Designing an antibody against a Streptomyces transposase

A histidine on a beta strand, surrounded by other histidines, marks the center of this site on an IS200/IS605 family transposase from Streptomyces. Beside the cluster runs an arginine-rich loop. The binder is an antibody Fv, and residues are numbered sequentially along each chain. All structures and effects on binding here are computed rather than measured, so they may be mistaken.

Target sequence: MAPSRPTGTPFELRVHLALTTRRRRLVLTSELLSLTEHTMREAARQLDAEVEEFHGHADHIHVTVSYPACVSVANLVKQLKGATARAIRRSRGTTENVWSMTYYAASAGAHSSAEFDQFVEHLAQPVNN

Starting design: VH: QVQLQESGPGLVKPSETLSLTCTVSGFSISDFLWHWVRQAPGKGLEWLGVISVDGGTIYNTPFTSRLTISVDTSKNQFSLKLSSVTAADTAVYYCARVEGFSFDHWGQGTLVTVSS VL: EIVLTQSPDFQSVTPKEKVTITCRASQSILFLLHWYQQKPDQSPKLLIKHVSTLESGIPSRFSGSGSGTDFTLTINSLEAEDAATYYCQQGFDIPATFGQGTKLEIK

Folding the sequences together gives this model.
């Protein structure tokens, strides 16, 4: 009998993500970035993922996320963009789209592959409300 | 064909204002970040600042008191003004587009000399 | 501000040889490191974005690798036309910053 892994599989995969604001608007204040980070960490936990690093700027964020193999990068990004966009819109009292449709991703272990980077970029999806 | 073209005076007197315009052709200015970068003779590249389509700007810290970047979407142009220039501001000035996180298109550059 | 330090500052090389240029960041910039080539009296030209992705039209003899803080540009059989100054640039933070440049000359 092979030894079983612990229930609650450890986070084995890591991805570096970057999200940009729609039209590259310089609108992410320090307060909105704090809200975004908090919301993103909560949304990641709902997928059994964890935000390891978060770096925010006026028009973009960079995050490092560890996630289980059963979660695709495309779905991870969709859920994180959706949750954070909703929180930002609620805080600003607006209905405007927050994130660009395009996102940027690289696997921590496969970062040197141009084909991998292009593949993930082509999977970018708009945030639904 | 995406093209960026810098224009403006090549000679500026000390203490005056350097003024340049970048004309963009081949696509709308409204969809990207637009940057100014300069290069002193024999030196490396120095980032000056960025403007977004709605007029928001961020300037490199040493230039915050002297630099103004503006955009005119009706002319598909963005502009640079650098006040109180000295000989240290002599450089080739480039306008550039950022897509994603890299500078994918550059103007040809224009040399501006600050001299009496 | 994120400082990028290139090595070497200058290298004289023989055609057909392998050339390696390094770029070290003062903090992690993840995969957001890009390389430019600048020939005398010309604008910079984007060679490689996101560490290893070649721009369209760039010869396959150019490649990039690295992550985090340590990055490498490699030219795997130098051609005479590759004599130029090479810059790395980080896209992780604002302001954008460039390495100090590496000048390659042909022997």
């Amino acid at each position: 009998m092979a030894p079983s892994r612990p229930t609650g599989t450890p986070f084995e995969l890591r991805v570096h993500l970057a999200l940009t604001t729609r039209r590259r608007r310089l609108v992410l204040t320090s307060e909105l970035l704090s809200l975004t980070e908090h919301t993103m960490r909560e949304a990641a936990r709902q997928l059994d993922a964890e935000v390891e690093e978060f770096h925010g700027h006026a028009d973009h964020i960079h995050v490092t996320v560890s996630y289980p193999a059963c979660v695709s990068v495309a779905n991870l990004v969709k859920q994180l963009k959706g949750a954070t966009a909703r929180a930002i819109r609620r805080s600003r009292g607006t209905t405007e789209n927050v994130w660009s449709m395009t996102y940027y991703a690289a696997s921590a272990g496969a970062h040197s592959s141009a084909e991998f980077d292009q593949f993930v970029e082509h999977l970018a999806q708009p945030v639904n409300n | 064909q995406v093209q960026l073209q810098e224009s403006g005076p090549g000679l500026v007197k000390p203490s005056e204002t350097l003024s340049l315009t970048c004309t963009v052709s081949g696509f709308s200015i409204s969809d990207f970040l637009w940057h100014w970068v300069r290069q002193a003779p024999g030196k490396g590249l120095e980032w000056l600042g960025v403007i977004s389509v709605d007029g928001g700007t961020i300037y490199n810290t040493p230039f915050t008191s002297r630099l103004t970047i503006s955009v005119d979407t009706s002319k598909n142009q963005f502009s640079l003004k650098l006040s109180s220039v000295t000989a240290a501001d002599t450089a080739v000035y480039y306008c550039a587009r950022v897509e994603g996180f890299s500078f994918d298109h550059w103007g040809q550059g224009t040399l501006v000399t600050v001299s009496s | 501000e994120i400082v990028l330090t290139q090595s070497p500052d200058f290298q004289s090389v023989t055609p057909k040889e392998k050339v390696t240029i390094t770029c070290r960041a003062s903090q992690s910039i993840l995969f957001l490191l890009h390389w430019y080539q600048q020939k005398p009296d010309q604008s910079p030209k984007l060679l490689i974005k996101h560490v290893s992705t070649l721009e369209s039209g760039i010869p396959s003899r150019f490649s990039g690798s690295g992550s985090g803080t340590d990055f490498t540009l490699t030219i795997n059989s130098l051609e005479a036309e590759d004599a130029a100054t090479y810059y790395c640039q980080q896209g992780f933070d604002i302001p954008a910053t460039f390495g100090q440049g590496t000048k390659l000359e042909i022997k």

At the start, light-chain F92 and heavy-chain F101 both lie against the central histidine, target H62, while light-chain L30 and F31 cover target H16. Along the loop, heavy-chain D31 and D54 form salt bridges with target R23 and R25, respectively. Each step mutates the best design so far, called the template.

Step 1 combines V to L at heavy-chain position 98 with F to W at light-chain position 31, and the modelled interaction gets stronger. In CDR-H3, V98 has no steady contact, whereas L98 grazes target R24. In CDR-L1, the larger ring of W31 keeps target H16 and A106 and also reaches A124. The pose shifts, and light-chain H50 now rests against target A124 and hydrogen bonds to its backbone. Added nonpolar surface may help, but neither mutation can be credited alone. Both enter the template.

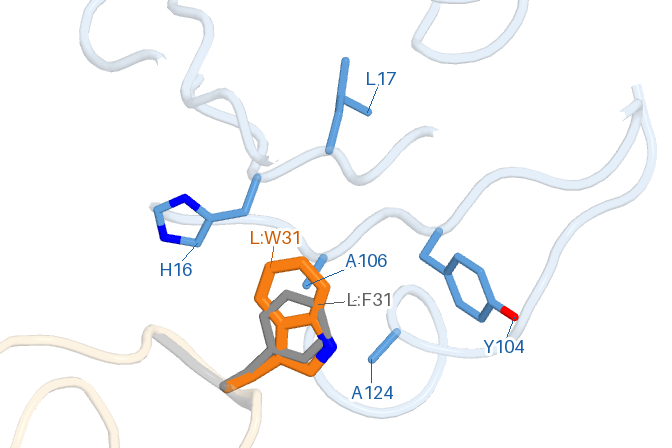
F to W at light-chain position 31 near target H16, A106 and A124, with the old binder laid onto the new pose, the old side chain gray, the new one orange and target residues blue. Here and below, any dashes link polar atoms that lie close in one sampled model; the description keeps to bonds found in a majority of the models.

Step 2, D to E at heavy-chain position 54 in CDR-H2, is computed to be strongly unfavorable. In the current template, D54 only brushes target R25, and the longer glutamate makes a salt bridge with it. However, heavy-chain F101 loses target T20, and target A124 loses its contact with light-chain W31 and its hydrogen bond with light-chain H50. Reaching the arginine may pull the rest of the binder out of place. The template keeps D54.

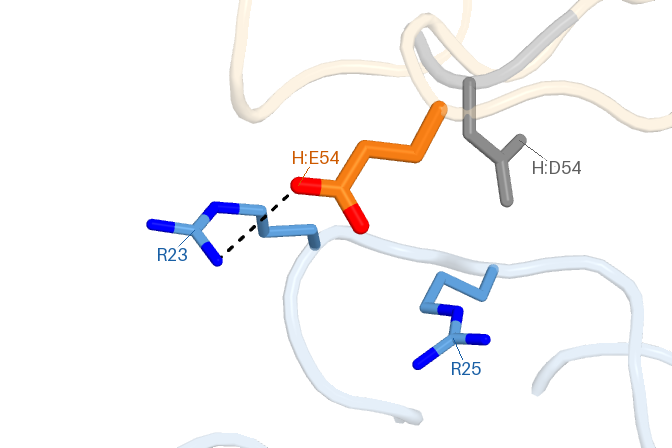
D to E at heavy-chain position 54 beside target R23 and R25, with the old binder laid onto the new pose.

With F to L at light-chain position 92 in step 3, the modelled interaction gets weaker. In CDR-L3, F92 lays its ring against target H55 and H62, while its backbone hydrogen bonds to H57, H60 and H62. Leucine still touches H62 but gives up the H55 contact and the hydrogen bond to H62. Light-chain W31 and H50 also lose target A124. A flat ring probably fits these histidines better than a branched side chain does, and F92 stays.

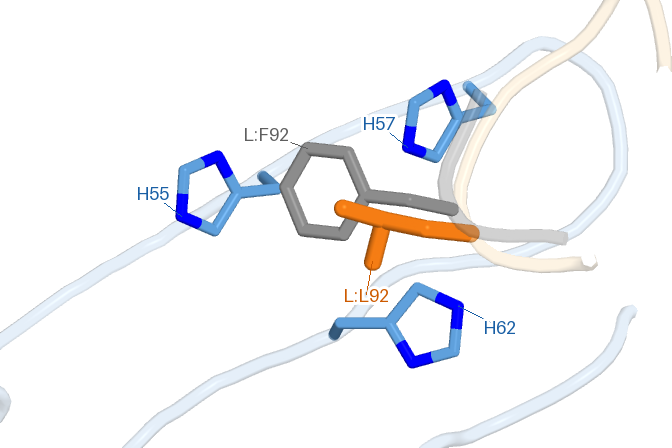
F to L at light-chain position 92, with target H55, H57 and H62.

Step 4 pairs S to T at heavy-chain position 52 with L to E at light-chain position 32, a combination computed to be unfavorable. In CDR-H2, S52 skims target R23 through L26, whereas threonine skims only R23 and R24. In CDR-L1, E32 keeps leucine's contact with target H62 and adds a hydrogen bond. Meanwhile, light-chain W31 loses target A106 and A124, and light-chain H50 loses its hydrogen bond to A124. Burying a charge may be costly, or threonine's methyl group may crowd the loop; the effects cannot be separated. Neither mutation is kept.

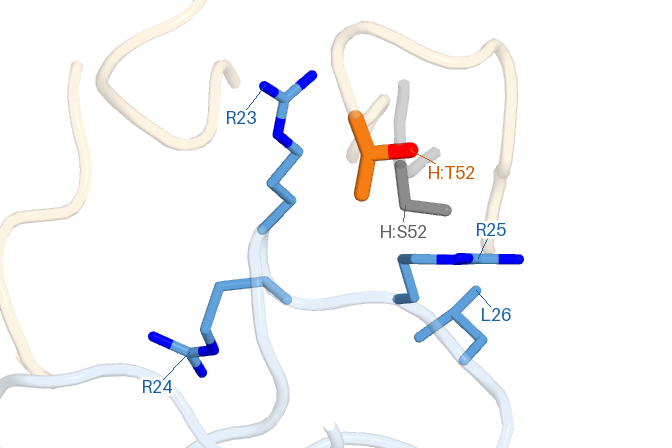
S to T at heavy-chain position 52, with target R23, R24, R25 and L26.

Step 5 changes F to N at light-chain position 92, and the modelled interaction gets much weaker. Where phenylalanine sits against target H55 and H62, the variant yields no reliable placement, so its contacts cannot be read. A small polar amide presumably cannot replace the ring's broad surface. The template is unchanged.

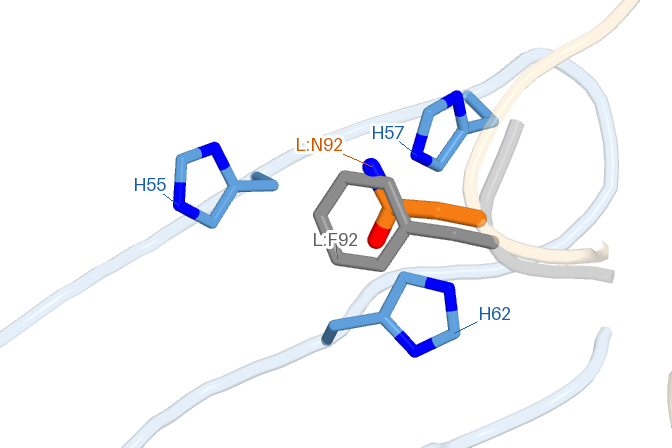
F to N at light-chain position 92, with target H55, H57 and H62.

In step 6, G to F at heavy-chain position 100 is computed to be highly unfavorable. This CDR-H3 glycine hydrogen bonds through its backbone to target R24. With phenylalanine, the arrangement of the complex becomes uncertain. A backbone that approaches so closely probably leaves little room for a ring, and the mutation is dropped.

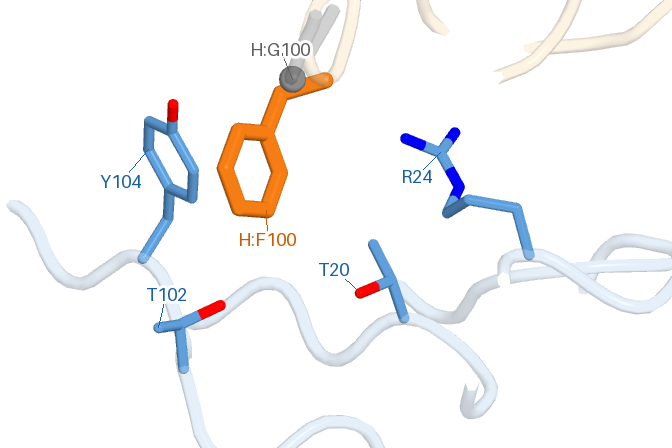
G to F at heavy-chain position 100, with target T20, R24, T102 and Y104.

Step 7 makes G to V at heavy-chain position 100, and the modelled interaction weakens. Valine preserves the backbone hydrogen bond to target R24 and touches target Y104, while heavy-chain D31 settles against target R23. But heavy-chain F101 loses Y104, light-chain W31 loses target A124, and light-chain H50 loses its hydrogen bond there. Valine seems to gain its contact at its neighbor's expense. The penalty is smaller than for phenylalanine, as crowding would suggest. Glycine remains.

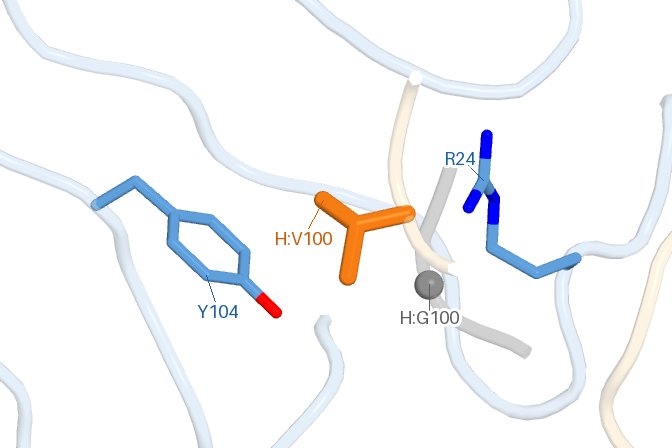
G to V at heavy-chain position 100, with target R24 and Y104.

For step 8, F to Q at light-chain position 92, the computed effect is very unfavorable. No dependable pose emerges to compare with phenylalanine's fit among the target histidines. Glutamine is longer than asparagine, yet both fare far worse than F92, while leucine costs less. This position appears to want nonpolar bulk, preferably aromatic, and the template retains it.

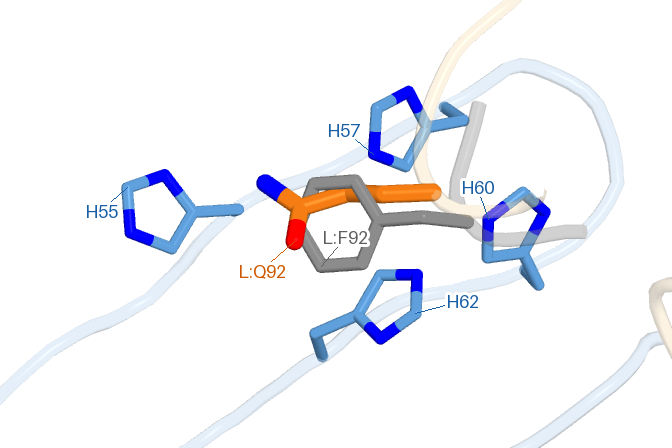
F to Q at light-chain position 92, with target H55, H57, H60 and H62.

Step 9 introduces S to W at heavy-chain position 52, and the modelled interaction becomes far weaker. Serine lightly touches the target loop from R23 to L26, but the tryptophan variant cannot be placed with confidence. Light contact need not mean spare room, and the indole is probably too large here. S52 stays.

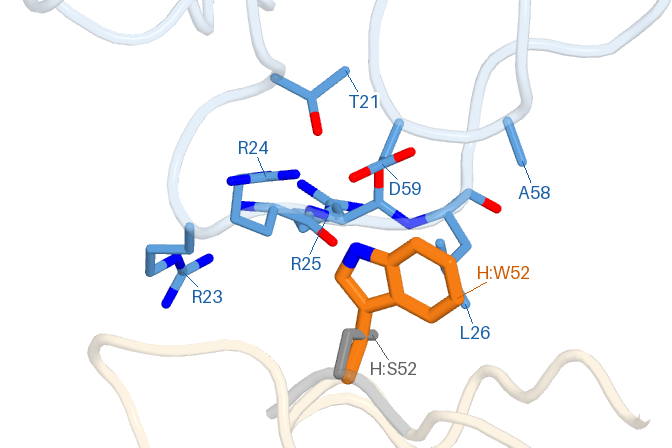
S to W at heavy-chain position 52 near target R23 through L26, A58 and D59, with the variant laid onto the earlier design's pose.

Step 10, D to L at heavy-chain position 54, is computed to be severely unfavorable. Aspartate has only a glancing contact with target R25, yet leucine leaves the binding geometry unresolved. Losing a negative charge beside the arginines may matter, but glutamate keeps that charge and also fares badly. Together they suggest a need for a side chain both short and polar. The template keeps aspartate.

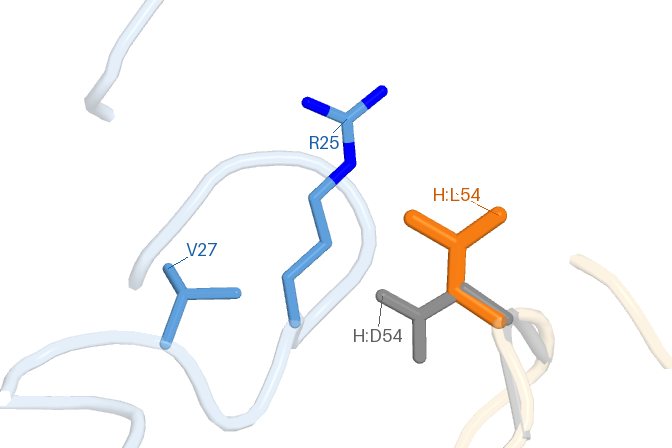
D to L at heavy-chain position 54, with target R25 and V27.

With L to F at light-chain position 30 in step 11, the modelled interaction gets stronger. This CDR-L1 residue lies against target H16 before and after, and an aromatic ring may suit the histidine better, though the contacts alone do not explain the gain. Light-chain W31 and H50 both let go of target A124, so losing A124 is unlikely by itself to explain the earlier setbacks. F30 joins the template.

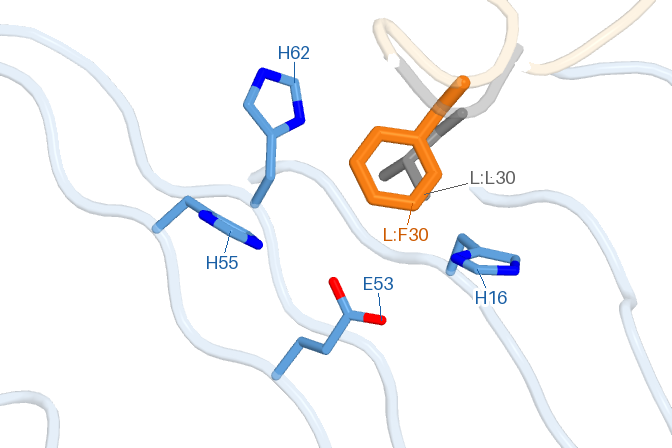
L to F at light-chain position 30, with target H16, E53, H55 and H62.

Step 12 combines S to D at heavy-chain position 30 with H to G at light-chain position 50, and the modelled interaction stays about the same. In CDR-H1, a faint contact with target R23 becomes a salt bridge, and heavy-chain D54 draws against target R25. In CDR-L2, H50 by now touches target Y104 and F119 and hydrogen bonds to the F119 backbone; glycine keeps none of this. A gain may offset a loss, or both mutations may matter little. Neither is carried forward.

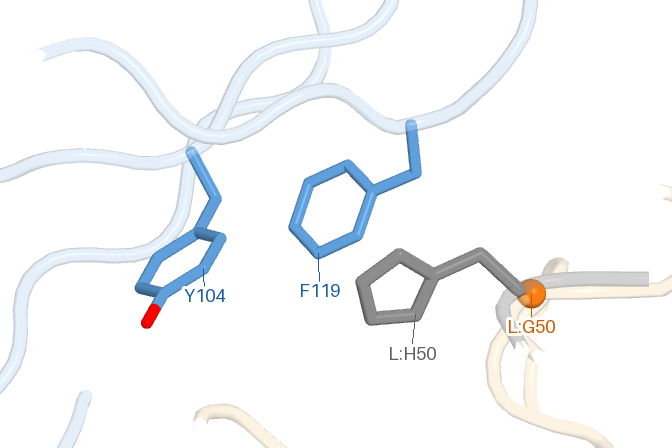
H to G at light-chain position 50, with target Y104 and F119.

In step 13, I to T at heavy-chain position 58 makes the modelled interaction much weaker. This CDR-H2 isoleucine rests against target L26, and with threonine no trustworthy pose is found. The smaller, more polar side chain probably covers the leucine poorly. I58 is retained.

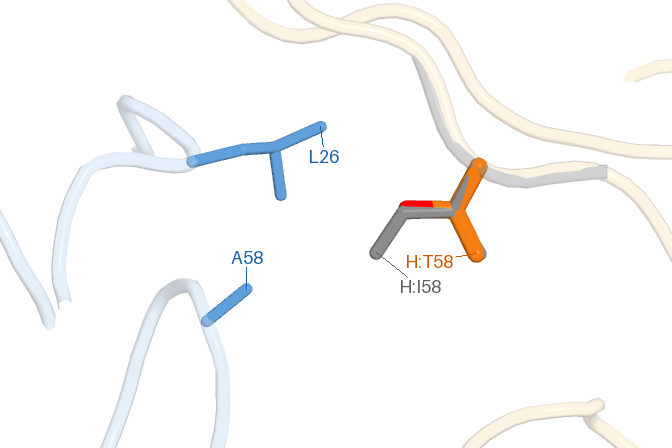
I to T at heavy-chain position 58 near target L26 and A58, with the variant laid onto the earlier design's pose.

Step 14, P to R at light-chain position 95, is computed to be favorable. Neither residue at this CDR-L3 position makes a lasting contact with the target. Nearby, light-chain I94 gains contact with target D59, and light-chain D93 loses its hydrogen bond to target H57. The effect looks indirect, perhaps because removing proline lets the loop settle differently. R95 enters the template.

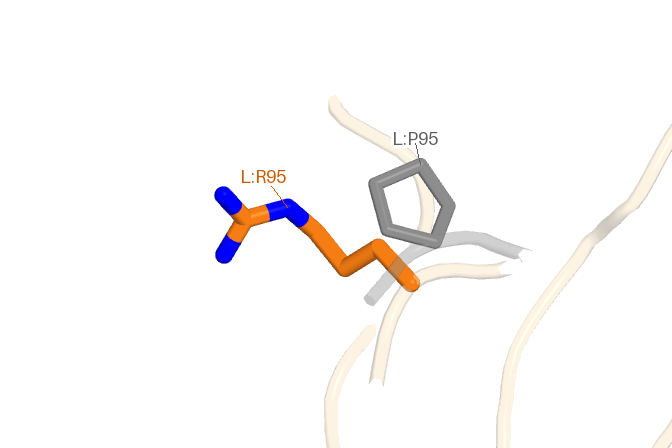
P to R at light-chain position 95, with no target residue close enough to be drawn.

The best design overall carries heavy-chain L98 and light-chain F30, W31 and R95. Its modelled interaction is much stronger than that of the starting design, and its interface is predicted with confidence.

Final design: VH: QVQLQESGPGLVKPSETLSLTCTVSGFSISDFLWHWVRQAPGKGLEWLGVISVDGGTIYNTPFTSRLTISVDTSKNQFSLKLSSVTAADTAVYYCARLEGFSFDHWGQGTLVTVSS VL: EIVLTQSPDFQSVTPKEKVTITCRASQSIFWLLHWYQQKPDQSPKLLIKHVSTLESGIPSRFSGSGSGTDFTLTINSLEAEDAATYYCQQGFDIRATFGQGTKLEIK

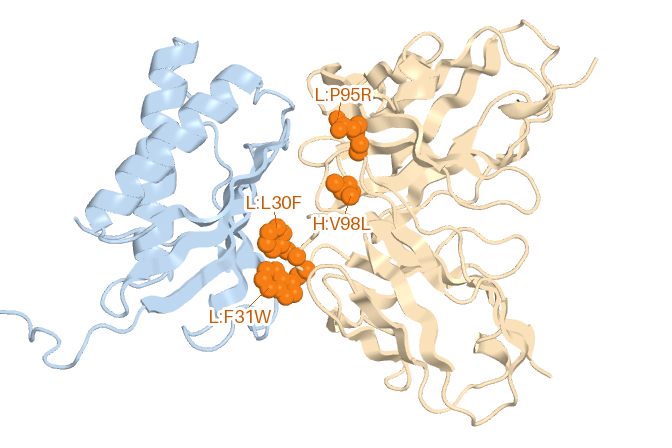
The whole final complex, with the target pale blue, the binder pale orange and the side chains that differ from the start as orange spheres.

The predictions favor aromatic side chains over this target's histidine-rich strands. Light-chain F92 has the clearest support, with its ring against target H55, H57 and H62 and its backbone hydrogen bonded into the cluster. In the final model, light-chain F30 meets target H16, E53 and H55, and light-chain W31, introduced only in a pair, spans target H16, A106, F116 and F119. Heavy-chain F101 also makes broad contact, though it is never varied. Away from direct contact, arginine is preferred to proline at light-chain position 95.

Along the arginine-rich loop, the predictions favor a close fit by the heavy chain: glycine at 100, a small serine at 52, a short aspartate at 54 and a nonpolar isoleucine at 58 against target L26, with D31 bridging to target R23. They disfavor bulk at heavy-chain positions 52 and 100, a longer or nonpolar side chain at heavy-chain position 54, and polar replacements for heavy-chain I58 or light-chain F92. They also warn against adding a salt bridge or hydrogen bond at the cost of the surrounding fit.